Biochemist: The target is a DUF4825 domain-containing protein from Bacillales.

Target sequence: MKRVLFFILFLGLAGCTQLDENAETAQQHLIDLGYDVKSYEGSQPYSFTKGDLGNMPHNFIWAVQSTSPEPYFGEEITQQIFLVEDHPLNEIYSDQEGFGDKVEVRVFMLNDQIIGGTSSPTGEGISGSASSIDGRSPEDVQGENLNELLREWEEGR

Starting minibinder: GIKLIIKNPRGKYNEKEFEEIEKEILEIIKKYLPDIDYINLEGFSFTAIKWFLKKLKEKYVLQ

Backbone model:
Amino acid sequence: MKRVLFFILFLGLAGCTQLDENAETAQQHLIDLGYDVKSYEGSQPYSFTKGDLGNMPHNFIWAVQSTSPEPYFGEEITQQIFLVEDHPLNEIYSDQEGFGDKVEVRVFMLNDQIIGGTSSPTGEGISGSASSIDGRSPEDVQGENLNELLREWEEGR
Amino acid sequence: GIKLIIKNPRGKYNEKEFEEIEKEILEIIKKYLPDIDYINLEGFSFTAIKWFLKKLKEKYVLQ
Repeated sequence: MKRVLFFILFLGLAGCTQLDENAETAQQHLIDLGYDVKSYEGSQPYSFTKGDLGNMPHNFIWAVQSTSPEPYFGEEITQQIFLVEDHPLNEIYSDQEGFGDKVEVRVFMLNDQIIGGTSSPTGEGISGSASSIDGRSPEDVQGENLNELLREWEEGR
Repeated sequence: GIKLIIKNPRGKYNEKEFEEIEKEILEIIKKYLPDIDYINLEGFSFTAIKWFLKKLKEKYVLQ
């Protein structure tokens, strides 16, 4: 009886270890950035085409990345999703009514490699647009080039 | 009645331009989407808010 219970518990734990090794890689990345990871929310697939890049939300998602979106057209990106604290958005939103004190961070991964990601504040009535993993707006990342970049992507559709 | 929340855009922006954009968004929503009673763009970057207005105009006004 004790061995049967142990075996059943072990099989249950083996089933629970279906967490993606990539989720562990993404979590460590956020820890290394200094964020206090409070929970793992799972993963979601994400893909987009060149045509999608000319429209919201994809254009703003990629406007906050440090890399070009071109290599990723049609690829299946995995978003590893976490709730964190001690993030730059915690400071930026500290005085906003309805801020839930946690920041959602989505780490974008392709073929076990981190390629970018986004962050957003959480809470009731707060909905901001995508920021980079470190909480920078499209204007912060692109500066004066933002409108030209968005126009080029819109025209390239 | 509609509750439209587009206050406090992220990033640097012109206050007068923002007020004009907010008014325009509200007018389009009231005219073409009268059944919408809640929309929240709080925390959007200023550029993203301008793009939202652009897309509303393309869909409902400019064809």

Structural biologist: Every structure and outcome here comes from computation, not from measurement.

Biochemist: What is the expected outcome of p.Lys54Arg in the binder?

Structural biologist: Binding is likely impaired relative to the start. Lys54, in the binder's second helix, forms a salt bridge with target Glu154. Arginine keeps the charge, but this candidate has no reliable placement on the target, so the cause is unclear.

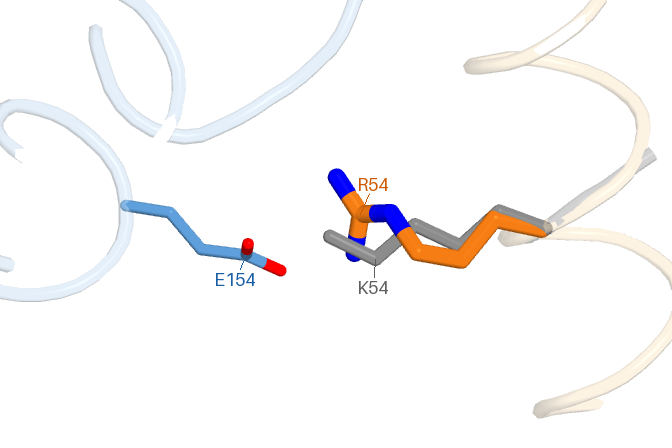
The p.Lys54Arg substitution, overlaid on the earlier pose, near target Glu154, with the old side chain gray, the new one orange and the target blue. Dashes in these pictures mark polar contacts in a single prediction; the text goes by what most predictions agree on, which may be fewer bonds.

Biochemist: How is binding affected by p.Arg10Leu?

Structural biologist: Negatively, in the prediction. From a binder loop, Arg10 rests against target Tyr93 and Ser137, hydrogen-bonds to Ser131 and the Gly135 backbone, and pairs with Asp140. Leucine's contacts are uncertain, but its hydrocarbon side chain cannot supply those polar links.

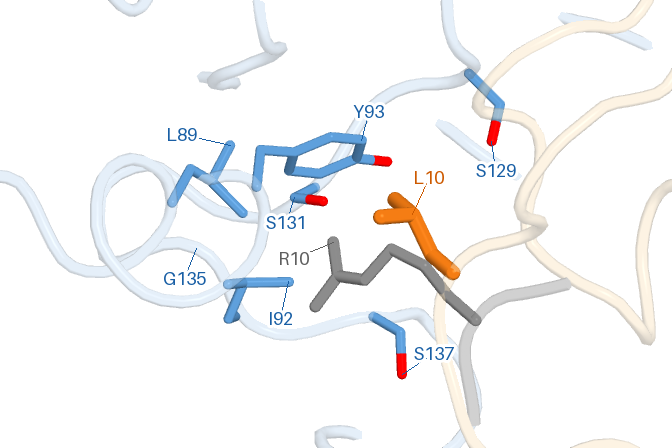
The p.Arg10Leu substitution among target Tyr93, Ser131, Gly135 and Ser137.

Biochemist: Which direction does binding move with p.Arg10Val?

Structural biologist: Downward, as modelled. No dependable complex emerges, but short, branched valine presumably lacks both the reach and the charge to engage target Asp140.

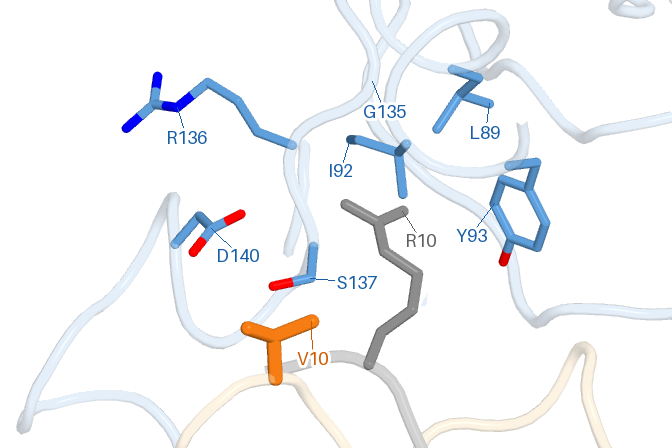
The p.Arg10Val substitution, overlaid on the earlier pose, near target Tyr93, Ser137 and Asp140.

Biochemist: Does p.Glu58His make the binder stickier?

Structural biologist: No, it is predicted to be far less sticky. Glu58, in the binder's second helix, sits near the similarly negative target Glu154. Removing that repulsion sounds helpful, so the old contact doesn't explain the loss, and the new arrangement is unresolved.

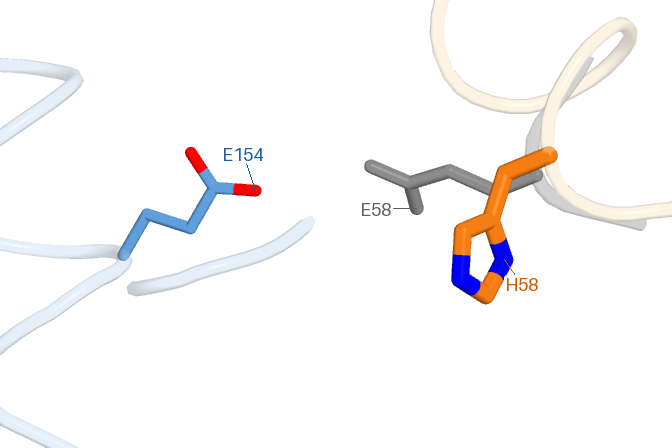
The p.Glu58His substitution beside target Glu154.

Biochemist: Claim: p.Arg10Lys binds better than the best design so far. Agree or disagree?

Structural biologist: Disagree; its computed binding is far worse, with no trustworthy placement. Lysine is still positive, which suggests that arginine's flat guanidinium group matters, donating hydrogen bonds toward target Ser131, Gly135 and Asp140 at once.

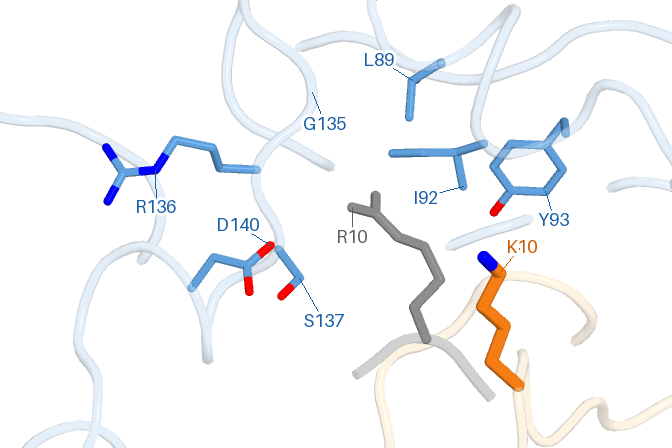
The p.Arg10Lys substitution, overlaid on the earlier pose, near target Gly135, Ser137 and Asp140.

Biochemist: What should I expect from p.Glu58Asp?

Structural biologist: Weaker predicted binding. Aspartate keeps the negative charge that lies near target Glu154, on a shorter side chain. Its position is uncertain, and the contacts again offer no explanation.

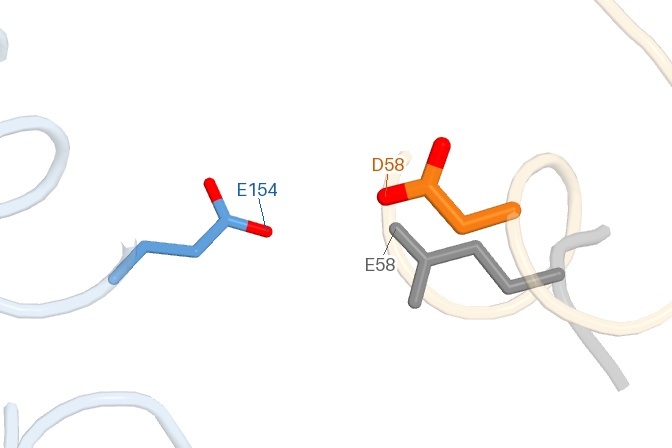
The p.Glu58Asp substitution beside target Glu154.

Biochemist: How does p.Ala48Ile affect binding?

Structural biologist: Adversely, according to the prediction. Ala48, in the binder's second helix, nestles against target Phe60. The candidate has no settled binding mode, but I suspect isoleucine is too bulky for a spot that suits a methyl group.

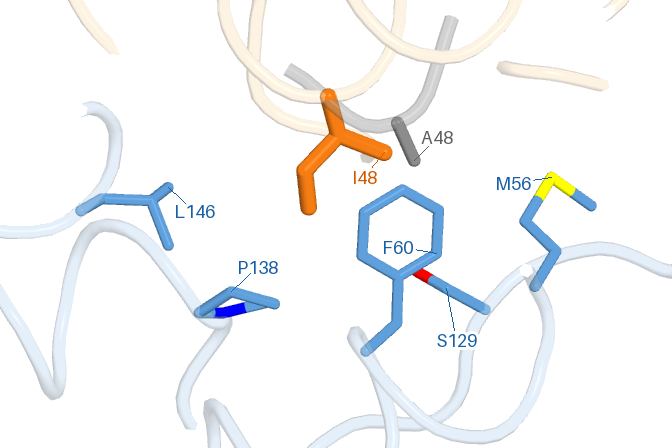
The p.Ala48Ile substitution near target Met56, Phe60 and Leu146.

Biochemist: Which way does binding go with p.Trp51Phe?

Structural biologist: Nowhere; predicted binding stays about flat. On the binder's second helix, either ring lies against target Met56, Phe60, Leu150 and Glu154, so a smaller aromatic seems sufficient for this largely hydrophobic patch. The substitution isn't carried forward.

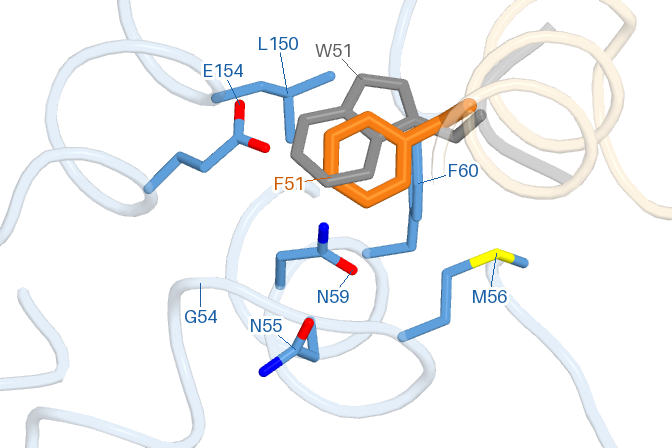
The p.Trp51Phe substitution among target Met56, Phe60, Leu150 and Glu154.

Biochemist: Is the binder stickier with p.Thr47Ser?

Structural biologist: No, less sticky, as computed. Thr47, in the same helix, hydrogen-bonds to target Glu139 through backbone and side chain while touching Phe60 and Leu146. Serine keeps the hydroxyl but lacks the methyl, so lost packing is plausible, although the new contacts can't be trusted.

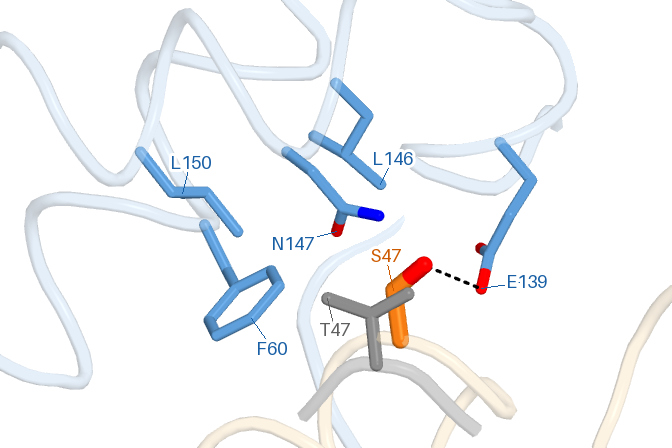
The p.Thr47Ser substitution near target Phe60, Glu139 and Leu146.

Biochemist: Claim: p.Lys54Leu improves on the best design so far. Do you agree?

Structural biologist: I disagree; it is expected to bind worse. The modelled complex is unreliable, but uncharged leucine cannot keep the salt bridge to target Glu154, which may account for the drop.

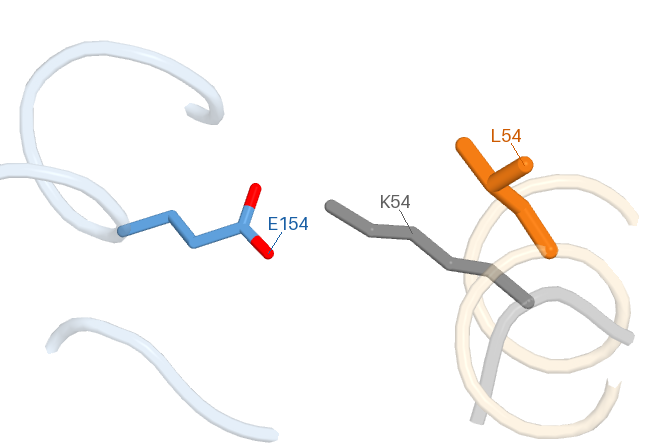
The p.Lys54Leu substitution beside target Glu154.

Biochemist: What is the expected result of p.Arg10Tyr?

Structural biologist: Likely impaired binding, with no convincing fit. Tyrosine offers a ring and a hydroxyl, but probably cannot replace arginine's hydrogen-bond network and charge pairing with target Asp140.

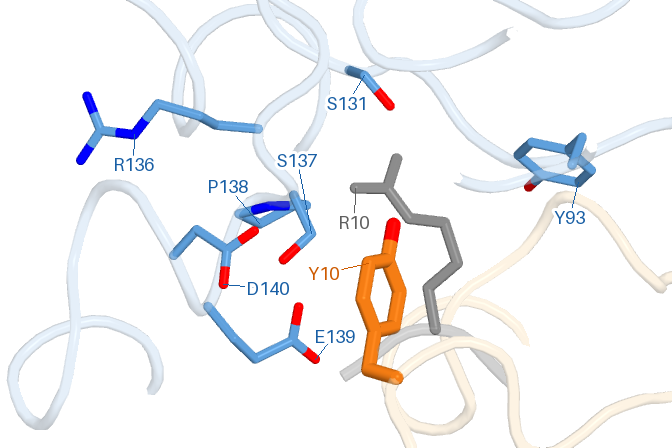
The p.Arg10Tyr substitution, overlaid on the earlier pose, near target Tyr93, Ser131 and Asp140.

Biochemist: What does p.Ser45Gly do to binding?

Structural biologist: It lowers predicted binding. In a binder loop, Ser45 hydrogen-bonds to target Ser129 through its backbone and to Glu139 through its hydroxyl. Glycine removes the hydroxyl and may loosen the loop, though the resulting geometry is uncertain.

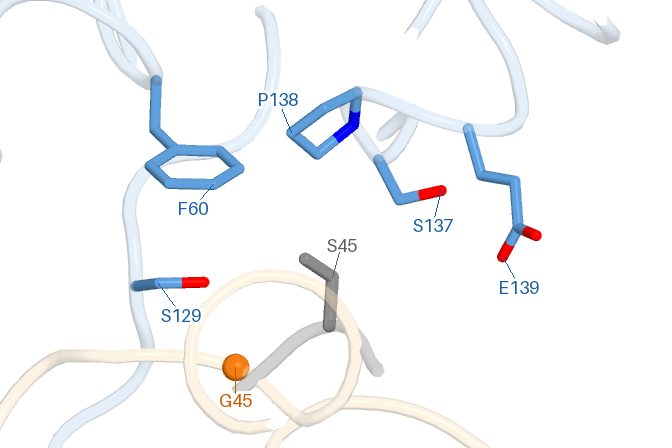
The p.Ser45Gly substitution near target Ser129, Pro138 and Glu139.

Biochemist: In which direction does p.Ser45Lys move binding?

Structural biologist: Sharply downward, in the prediction, and without a dependable placement. Like glycine, lysine gives up the hydroxyl that meets target Glu139. Its charge might suit that acid, but its length may crowd the site.

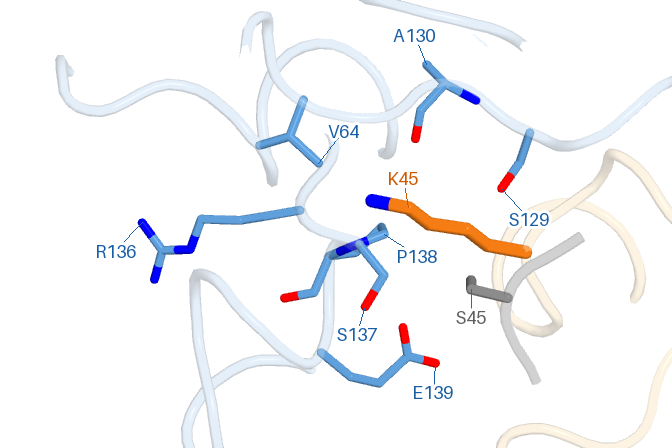
The p.Ser45Lys substitution, overlaid on the earlier pose, near target Ser129, Arg136 and Glu139.

Biochemist: Does p.Tyr38Lys give a stickier binder?

Structural biologist: Yes, stickier, as modelled. Position 38, on the binder's second strand, only grazes target Gly125 with either side chain, so direct contacts don't explain the gain. This candidate becomes the best design so far.

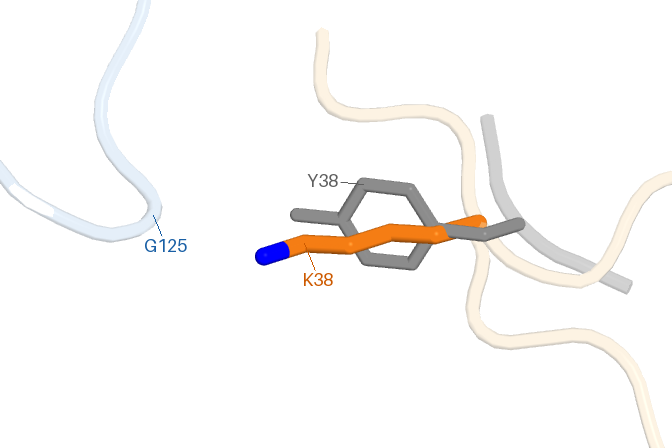
The p.Tyr38Lys substitution beside target Gly125.

Biochemist: Claim: adding p.Asn14Asp makes a better binder. Agree or disagree?

Structural biologist: Agree, it is predicted to bind better. Neither residue at this loop position has a lasting contact with the target. Elsewhere, binder Glu42 regains a backbone hydrogen bond with target Gly128, also seen in the starting design, so the effect may be indirect. The substitution is kept alongside p.Tyr38Lys.

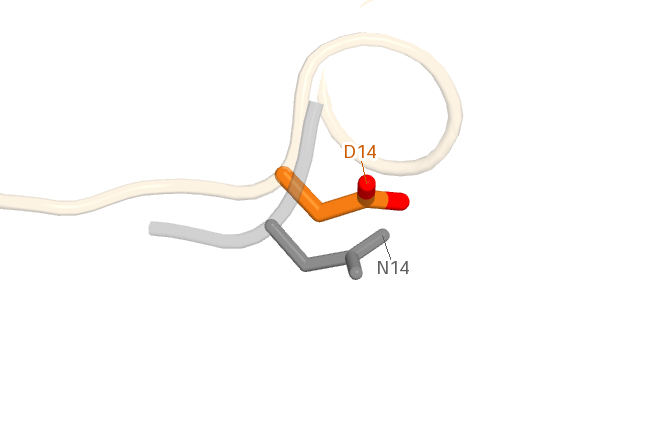
The p.Asn14Asp substitution, with no target residue close enough to draw.

Biochemist: What outcome do you expect for p.Asn40Leu against the best design so far?

Structural biologist: Binding is likely impaired, by the prediction. Asn40, on the binder's second strand, only brushes target Gly125, Ile126 and Ser127. Leucine settles against Gly125, but the backbone bond between binder Glu42 and target Gly128 disappears. The added packing apparently doesn't compensate, and Asn40 stays.

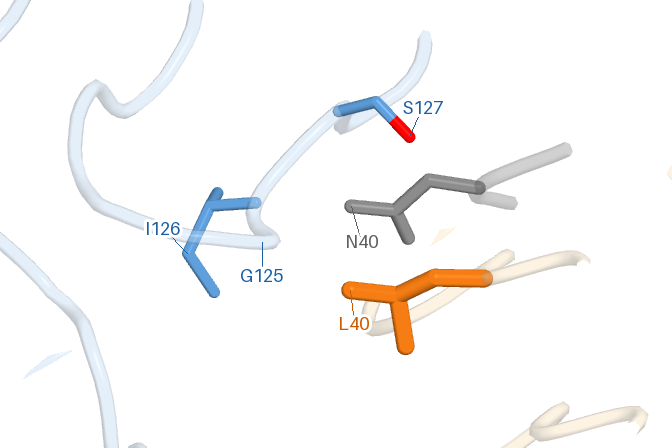
The p.Asn40Leu substitution near target Gly125, Ile126 and Ser127.

Biochemist: How is binding affected by p.Glu42Ser?

Structural biologist: Positively, as computed. This loop position gives up its backbone bond to target Gly128, and serine only skims target Tyr93, Gln96 and Ser127. Binder Asn8 also loses its packing against target Gln96, and binder Gly43 its hydrogen bond to target Tyr93. In exchange, binder Asn40 and Gly43 both pair backbone to backbone with target Ser127, and Asn40 leans on target Ile126. The smaller side chain may let the two backbones align better. This substitution joins the other two.

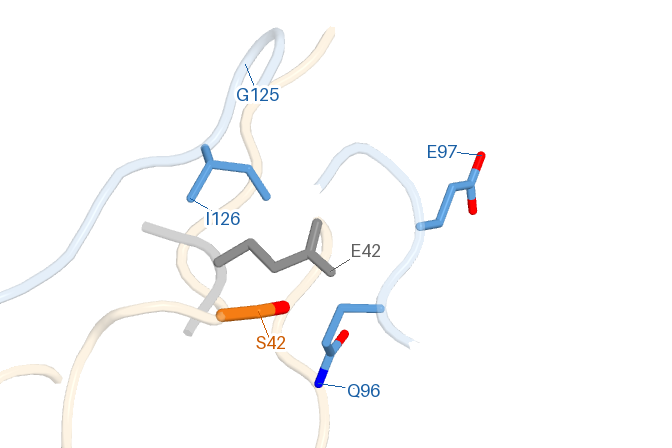
The p.Glu42Ser substitution near target Gln96, Glu97, Gly125 and Ile126.

Biochemist: Which way does binding move with p.Lys54Arg on this background?

Structural biologist: Steeply downward, in the prediction. The salt bridge to target Glu154 survives, but the new contacts with target Ile126 and Ser127 vanish. Instead, binder Gly43 bonds to target Tyr93 again, and binder Ser45 touches target Pro138. Arginine may shift how the whole binder sits, so Lys54 stays.

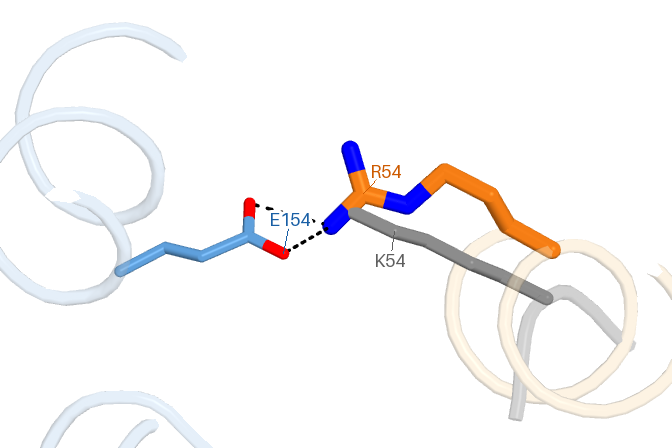
The p.Lys54Arg substitution beside target Glu154.

Biochemist: Which design is best overall?

Structural biologist: The one combining p.Asn14Asp, p.Tyr38Lys and p.Glu42Ser, which has a confidently modelled interface and far better predicted binding than the start.

Final sequence: GIKLIIKNPRGKYDEKEFEEIEKEILEIIKKYLPDIDKINLSGFSFTAIKWFLKKLKEKYVLQ

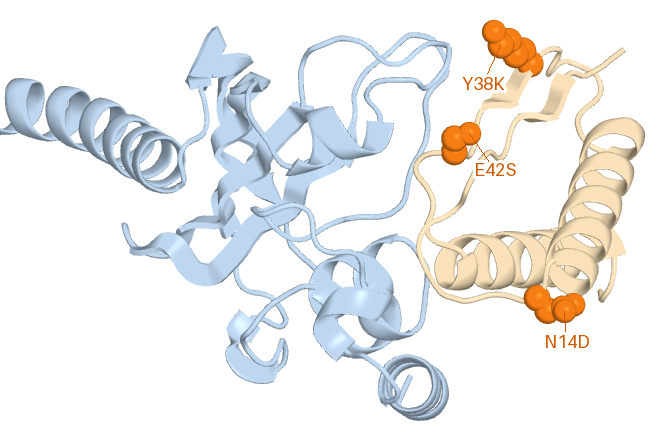
The whole final complex, with the target pale blue, the binder pale orange and the side chains from p.Asn14Asp, p.Tyr38Lys and p.Glu42Ser as orange spheres.

Biochemist: So what does this target want from a binder?

Structural biologist: The predictions favor arginine at binder position 10 for target Ser131, Gly135 and Asp140, and the small hydroxyl-bearing Ser45 and Thr47 for target Glu139. The hydrophobic patch around target Phe60 suits the binder's Thr47 methyl, a small Ala48 and an aromatic at 51, either tryptophan or phenylalanine. Lysine at 54 is the preferred partner for target Glu154.

They also favor backbone pairing from binder Asn40 and Gly43 to target Ser127, which appears with serine at 42. Binder Asp14 and Lys38 help with little or no direct contact.

They argue against replacing Arg10 or Lys54, even with the same charge, and against glycine or lysine at 45, serine at 47, isoleucine at 48 and leucine at 40. Binder Glu58 also fares better than histidine or aspartate, so an apparent charge repulsion isn't necessarily worth removing.